Varying a minibinder against Regulator of replication initiation timing

The target is Regulator of replication initiation timing, from Halanaerobiales.

Target sequence: MDQEILSSLAHFQEQIEALSLRFHKLKDITYQLYQENEELQRENEELRSLLFKDQEEAEESVVEKEGYSNLIHIYDEGYHVCPLSFGEKRKGECLFCLNLLENQGKEK

Starting binder sequence: SSAAQKRYKRMFKELADQIEATFAKIISLIAQIQEKVRQREATGDGRRRAELTRQIDRLARQLIANTKLLISLLTQNGEALIKLIN

Folding the sequences together gives this model.
């Protein structure tokens, strides 16, 4: 009985370790995709700037403000905007949500 | 660059850090349970065996809780990734 328990735990440990390694690789790939996406967006903005200089100065500010306003609206409606509970009904104030909203309001 | 994408990128990093910490905790709990089971098998003292059984039970409850947390975090992480890609 104890040997059967030890064998099951060893098997479980092996599976958890393998999953942990796979997750680490997924994390690395996801960060690379974010970096590539940001570079492509920057290149697109530069090309549009070369073609439509007067229009680009007005549009950049509006896009960032709309995203921040949407998160504030979701929070004000009584829902979480933090990663752990996004979209779930809030029972009170949430420090993770408030920290997220404060940091985004500073344009980081 | 989108402000929403920057926020989701930071959110994904925070979730990923929590997931890695939870993996480490699960691995540690498994090792602790294994050691307590070996100690229980090695002793014939009924009082010591009862104490080890209580310790194994507490560790097993922590293992279950951390496994549930891992599943929840992986689910939230996948949802965040889908939103950032689309």
């Amino acid at each position: 009985m104890d040997q059967e328990i030890l064998s099951s735990l060893a098997h479980f440990q092996e599976q958890i370790e393998a999953l942990s390694l796979r997750f680490h690789k997924l994390k690395d790939i996801t960060y690379q995709l974010y970096q590539e996406n940001e570079e492509l967006q920057r290149e697109n903005e530069e090309l549009r700037s070369l073609l439509f200089k007067d229009q680009e100065e007005a549009e950049e500010s509006v896009v960032e403000k709309e995203g921040y306003s949407n998160l504030i609206h979701i929070y004000d409606e009584g829902y979480h905007v933090c990663p752990l509970s996004f979209g779930e009904k809030r029972k009170g104030e949430c420090l993770f949500c408030l920290n997220l909203l404060e940091n985004q309001g500073k344009e980081k | 660059s989108s402000a929403a994408q920057k926020r989701y990128k930071r959110m994904f990093k925070e979730l990923a850090d929590q997931i890695e910490a939870t993996f480490a905790k699960i691995i540690s709990l498994i090792a602790q349970i294994q050691e307590k089971v070996r100690q229980r098998e090695a002793t014939g003292d009924g009082r010591r065996r009862a104490e080890l059984t209580r310790q194994i039970d507490r560790l097993a409850r922590q293992l279950i809780a951390n496994t549930k947390l891992l599943i929840s975090l992986l689910t939230q992480n996948g949802e965040a990734l889908i939103k950032l890609i689309n």

Every structure and every change in binding described here is a prediction, not a measurement.

1. Is Met11 to Gln likely to make the binder stickier? Met11, on its first helix, has no steady contact with the target. No, binding is likely unchanged. Glutamine makes no steady contact either, which probably explains the result. The starting design remains the parent, the best design so far and the basis for the next trial.

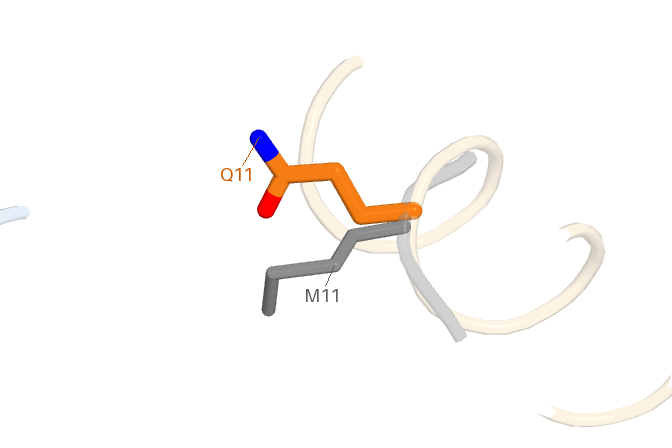
Met11 to Gln, with the old side chain gray and the new one orange; target residues, blue in close-ups, are too distant to appear here. Only one of the repeated predictions is pictured each time, with dashes for its possible hydrogen bonds; the text follows the consensus of the predictions, so the two can differ.

2. The binder's Arg40, on the first helix, forms a salt bridge with target Asp2. Is Arg40 to Tyr likely to strengthen binding? No, it probably weakens it, and the parent stays. The variant cannot be placed reliably on the target, but losing the positive charge opposite Asp2 is a plausible cause.

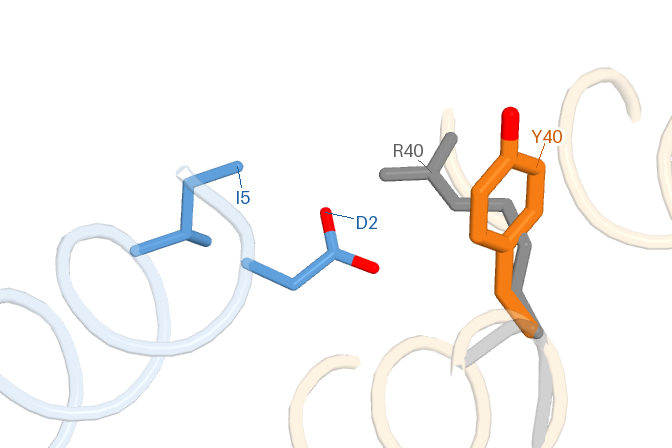
Arg40 to Tyr, overlaid on the parent's pose beside target Asp2 and Ile5.

3. On the binder's first helix, Ile27 rests against target Ile16 and Glu17, and Ile33 against target Leu9. Does a variant with Ile27 to Leu and Ile33 to Leu show higher predicted affinity than the parent? Yes, and it becomes the new parent. Both leucines keep the same partners, while binder Val37 gains target Ile5 and binder Glu41 no longer sits close to the like charge of target Asp2. Leucine's different branching may let the helices settle together better, though neither mutation can be credited alone.

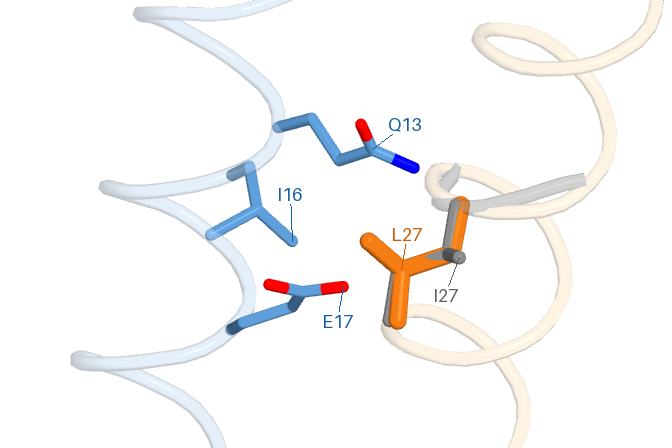
Ile27 to Leu, with target Gln13, Ile16 and Glu17.

4. Suppose Ile26, a first-helix residue touching target Ile16, changes to Tyr. What happens to binding? It is predicted to fall sharply, and the mutation is dropped. The new contacts are too uncertain to describe, but a large ring with a polar tip may not fit where isoleucine does.

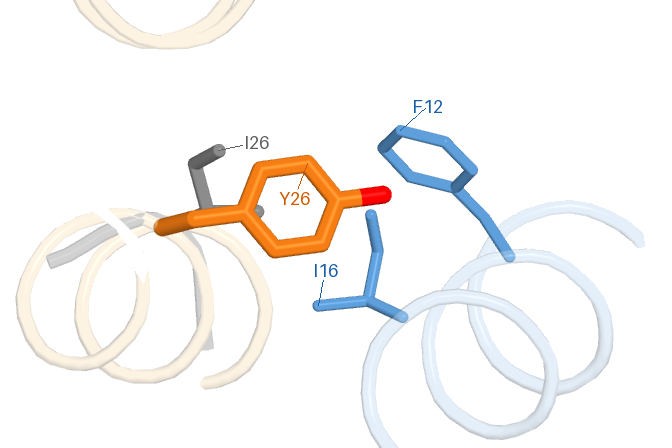
Ile26 to Tyr, overlaid on the parent's pose beside target Phe12 and Ile16.

5. In the binder's first helix, Ser2 has no steady partner, while Ala16 touches target Phe23 and Lys27. Are Ser2 to His and Ala16 to Val likely to make the binder stickier? No, binding is likely unchanged, so neither is kept. His2 stays free and Val16 keeps alanine's partners. Binder Gln5 loses its hydrogen bond to target Gln41, and binder Glu20 its packing against target Lys27. Valine seems to fit without offering a clear advantage.

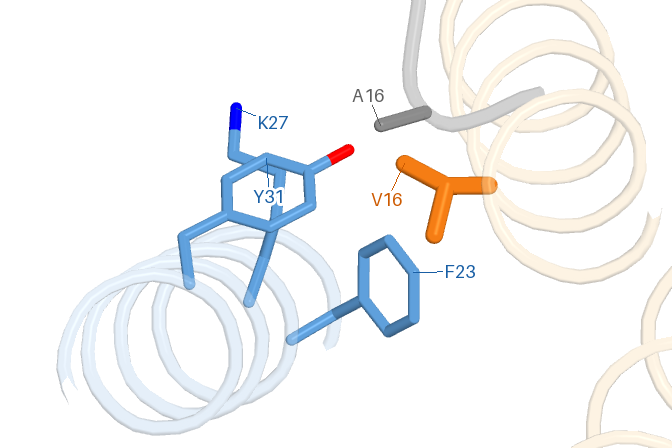
Ala16 to Val, with target Phe23, Lys27 and Tyr31.

6. Also on the first helix, the parent's Tyr8 meets target Tyr34, and its Ile30 nestles among target Leu9, Phe12 and Gln13. Are Tyr8 to Ile and Ile30 to Gln likely to strengthen binding? No, they probably weaken it greatly, and the parent stands. No dependable bound arrangement emerges. A polar amide in a largely oily patch could be costly, although losing the tyrosine ring may contribute too.

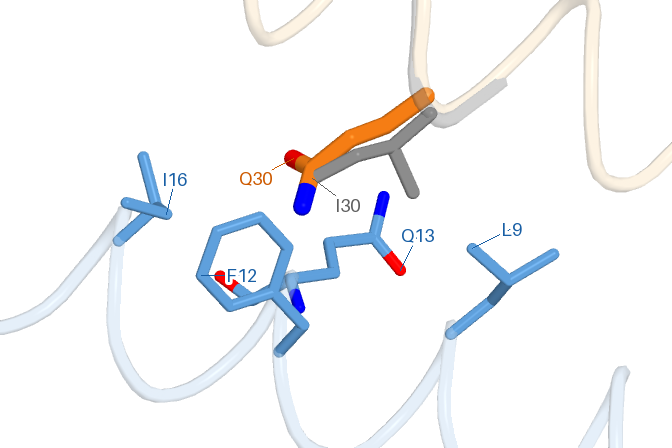
Ile30 to Gln, overlaid on the parent's pose beside target Leu9, Phe12, Gln13 and Ile16.

7. Ser1, at the binder's tip, makes no steady contact, while Ile19 on its first helix leans on target Phe23. Do Ser1 to Tyr and Ile19 to Gly enhance predicted affinity? No, they diminish it, and both are discarded. Tyr1 finds no lasting partner and Gly19 only grazes target Phe23, although binder Asn77 gains contact with that ring and binder Leu81 with target Leu26 and Thr30. Glycine is the likelier culprit, since it removes a hydrophobic side chain and tends to loosen helices.

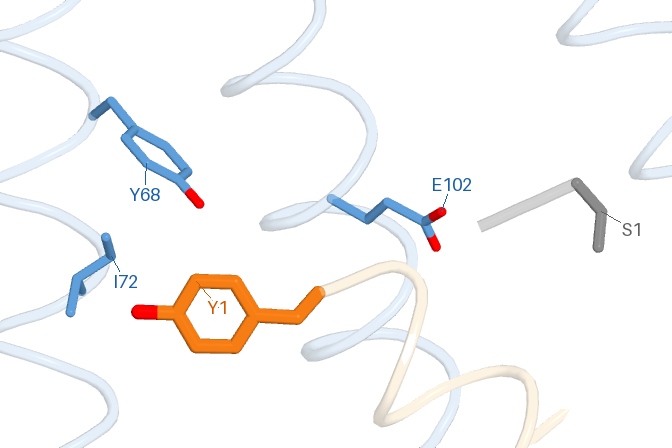
Ser1 to Tyr, with target Tyr68, Ile72 and Glu102.

8. The binder's Glu41, on the first helix, lies against target Asp2, and its Asn77, on the second, just brushes target Phe23. What happens to binding with Glu41 to Met and Asn77 to Ile? It is predicted to increase, making this variant the parent. Met41 reaches target Leu6 as well as Asp2, and Ile77 settles against target Phe23. Extra hydrophobic contact and the removal of an acid near Asp2 could both help, but this trial cannot separate the mutations.

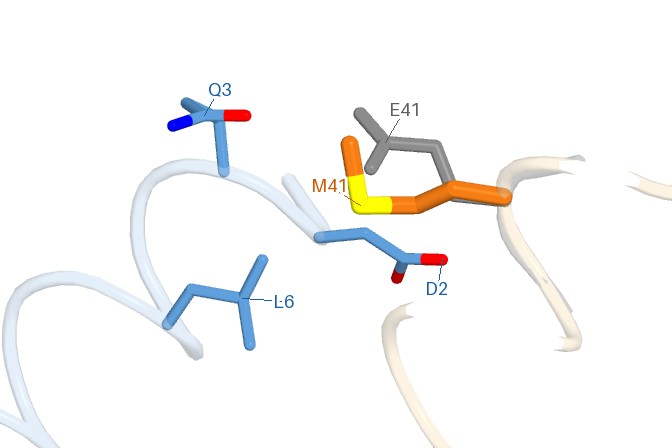
Glu41 to Met, with target Asp2, Gln3 and Leu6.

9. Ala16 and Glu20, on the binder's first helix, both touch target Phe23 and Lys27. Glu20 also forms a salt bridge with that lysine and a hydrogen bond with target His24. Are Ala16 to Tyr and Glu20 to Gln likely to make the binder stickier? No, likely far less sticky, so the parent stays. Tyr16 keeps alanine's partners, but Gln20 only skims target Ser20, Phe23 and His24. Binder Lys9 loses its salt bridge to target Glu38, and binder Phe12 loses target Lys27 and Thr30. The bulky tyrosine may wedge the helices apart.

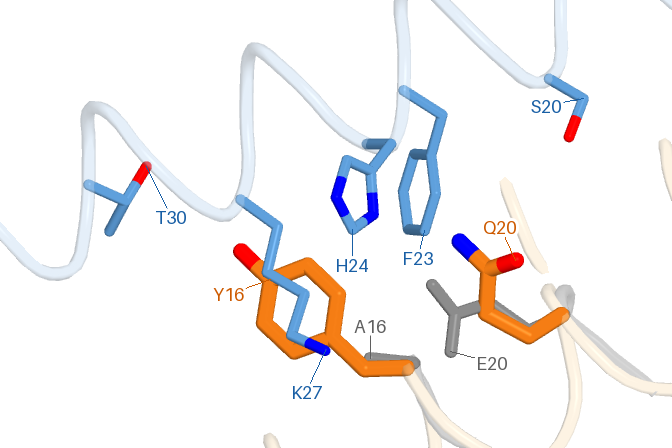
Ala16 to Tyr and Glu20 to Gln, with target Ser20, Phe23, His24, Lys27 and Thr30.

10. Is Glu20 to Ile alone, replacing the binder's polar partner for target His24 and Lys27, likely to strengthen binding? No, it is probably neutral, and Glu20 stays. Ile20 lies against target Phe23, His24 and Lys27, while binder Ala16 loses touch with that lysine. Packing can apparently stand in for the polar bonds. This points toward Tyr16 as the problem in trial 9, though Gln20 is not tested alone.

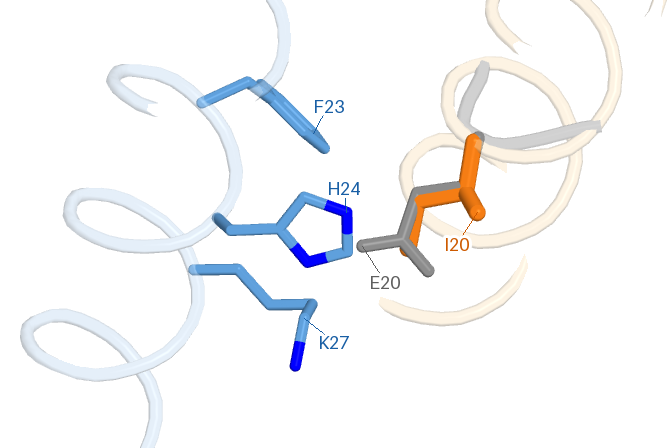
Glu20 to Ile, with target Phe23, His24 and Lys27.

11. On the binder's first helix, Asp17 has no steady partner, while Phe23 spans target Ile16, Leu19, Ser20 and Phe23. Does a variant with Asp17 to Glu and Phe23 to Ile show enhanced predicted affinity? No, it is comparable, and neither is retained. The new glutamate stays free, the isoleucine touches only target Ser20, and binder Leu74 loses target Phe23. The contacts do not explain why so much lost packing costs so little.

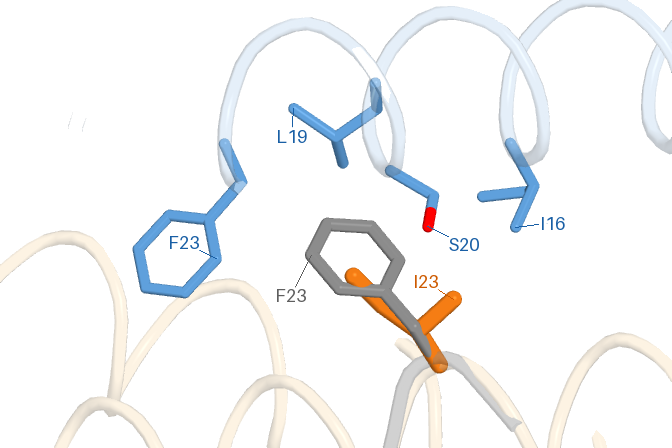
Binder Phe23 to Ile, with target Ile16, Leu19, Ser20 and Phe23.

12. The binder's Leu33 meets target Leu9 from the first helix, and its Leu63 meets target Phe12 from the second. What happens with Leu33 to Ile and Leu63 to Tyr? Predicted binding decreases, so both leucines stay. Ile33 still reaches Leu9, but Tyr63 scarcely meets target Phe12, and binder Val37 loses the contact with target Ile5 gained in trial 3. Either mutation could be loosening the fit.

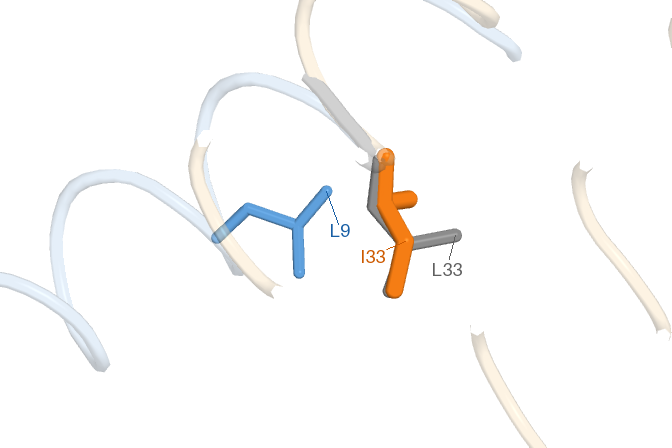
Leu33 to Ile, with target Leu9.

13. On the binder's second helix, Ile77 touches target Phe23 and Leu84 touches target Tyr34. Are Ile77 to Lys and Leu84 to Pro likely to make it stickier? No, binding is likely unchanged, and the parent is kept. Lys77 still meets the ring, perhaps through its hydrocarbon stem, while Pro84 has no steady contact. Proline may be tolerated because it falls so near the chain's end.

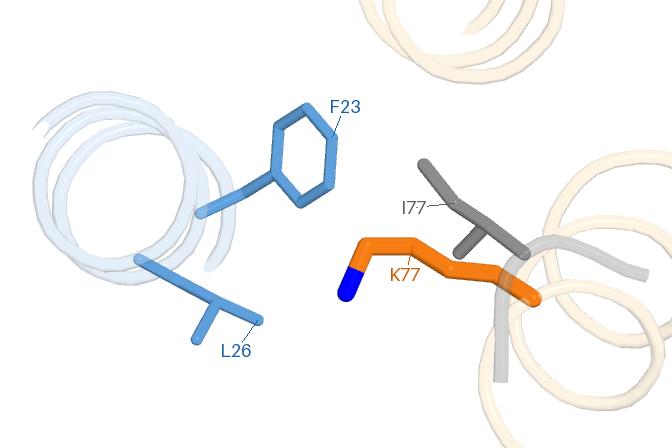
Ile77 to Lys, with target Phe23 and Leu26.

14. On the first helix, binder Phe12 covers target Lys27, Thr30 and Tyr31, and binder Val37 touches target Asp2, Ile5 and Leu6. Are Phe12 to Ser and Val37 to Met likely to strengthen binding? No, they probably weaken it, and both are dropped. Met37 keeps valine's partners, but Ser12 holds none. Binder Lys9, Arg38 and Leu84 also lose target Glu38, Leu6 and Tyr34, respectively. The missing ring is the simplest explanation, though methionine may share the blame.

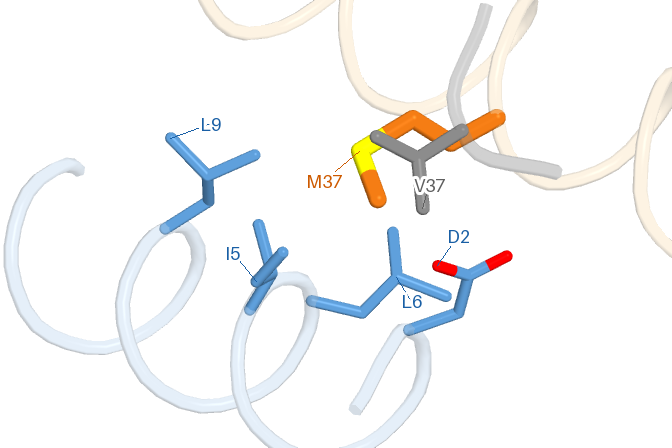
Val37 to Met, with target Asp2, Ile5, Leu6 and Leu9.

15. The binder's Lys9, on the first helix, lies along target Tyr34 and forms a salt bridge with target Glu38. Does Lys9 to Phe enhance predicted affinity over the parent? Yes, and the mutation is carried forward. Phe9 gives up the salt bridge and contacts both target Tyr31 and Tyr34. Packing among aromatic rings seems to be worth more here than a charge pair that is probably exposed to water.

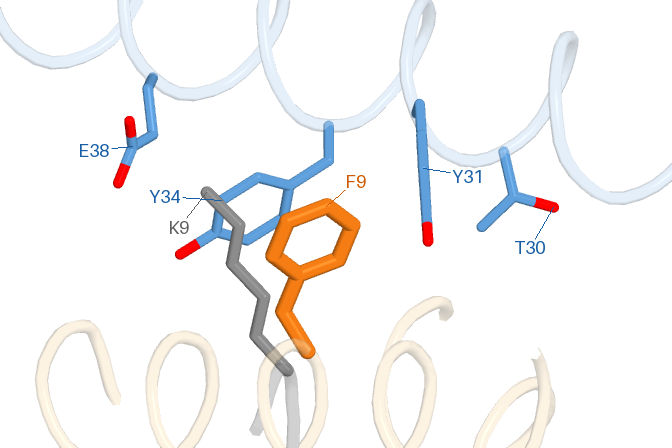
Lys9 to Phe, with target Thr30, Tyr31, Tyr34 and Glu38.

16. Ala21, on the binder's first helix, has no steady target contact. What does Ala21 to Lys do to binding? It is expected to stay put, and the parent is unchanged. Lysine finds no partner either, so its charge presumably faces solvent.

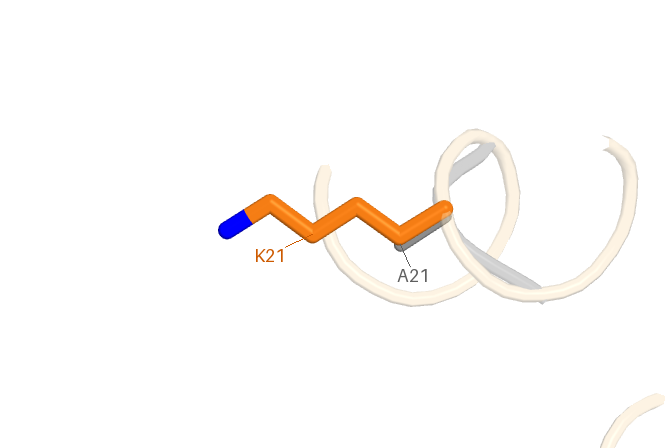
Ala21 to Lys, with no target residue near enough to draw.

17. On the binder's second helix, Arg49 has no steady partner and Ile77 rests on target Phe23. Are Arg49 to Lys and Ile77 to Asn likely to make the binder stickier? No, binding is likely unchanged, and the parent stays. Lys49 remains free, and Asn77 still contacts the ring. Since restoring asparagine has no apparent cost, Met41 may account for more of the gain in trial 8.

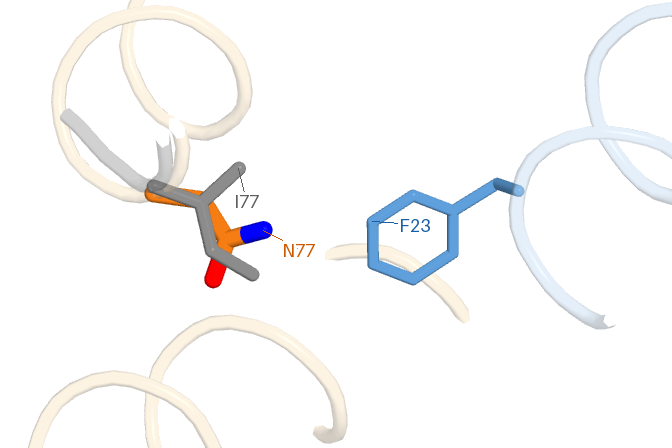
Ile77 to Asn, with target Phe23.

The best design overall comes from trial 15. It carries Lys9 to Phe, Ile27 to Leu, Ile33 to Leu, Glu41 to Met and Asn77 to Ile. It is predicted to bind far better than the start, and its interface is modelled with confidence.

Final binder sequence: SSAAQKRYFRMFKELADQIEATFAKILSLIAQLQEKVRQRMATGDGRRRAELTRQIDRLARQLIANTKLLISLLTQIGEALIKLIN

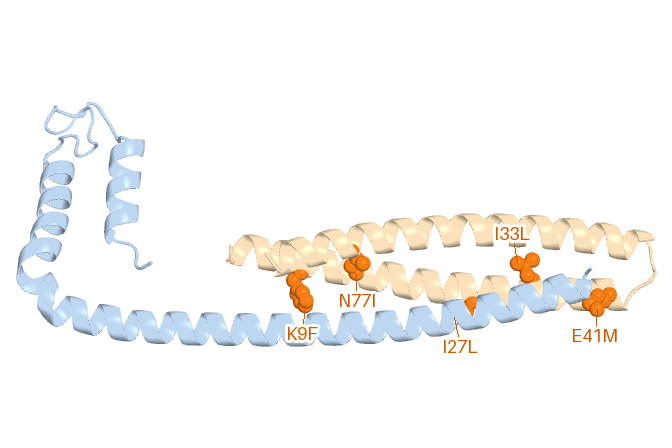
The final complex, with the target pale blue, the binder pale orange and side chains that differ from the start shown as orange spheres.

For this target, the predictions favor a long, mostly hydrophobic stripe on the binder's first helix. At one end, aromatic rings at binder positions 9 and 12 suit the area around target Tyr31 and Tyr34. In the middle, the favored pattern is a small residue at binder position 16 and isoleucines at 19, 26 and 30, facing target Phe23, Ile16, Phe12 and Leu9. Leucines at binder positions 27 and 33 do better as a pair than isoleucines. At the far end, binder Arg40 complements target Asp2, while Val37 and an uncharged Met41 cover target Leu6. On the second helix, binder Leu63 appears worth keeping against target Phe12.

Binder positions 20, 23, 77 and 84 tolerate the replacements tried in the neutral variants, and mutations away from the interface show no benefit. The predictions disfavor tyrosine at binder positions 26 and 40. They also disfavor variants carrying Ser12, Tyr16, Gly19, Gln30 or Tyr63, though each of those warnings rests on a paired mutation.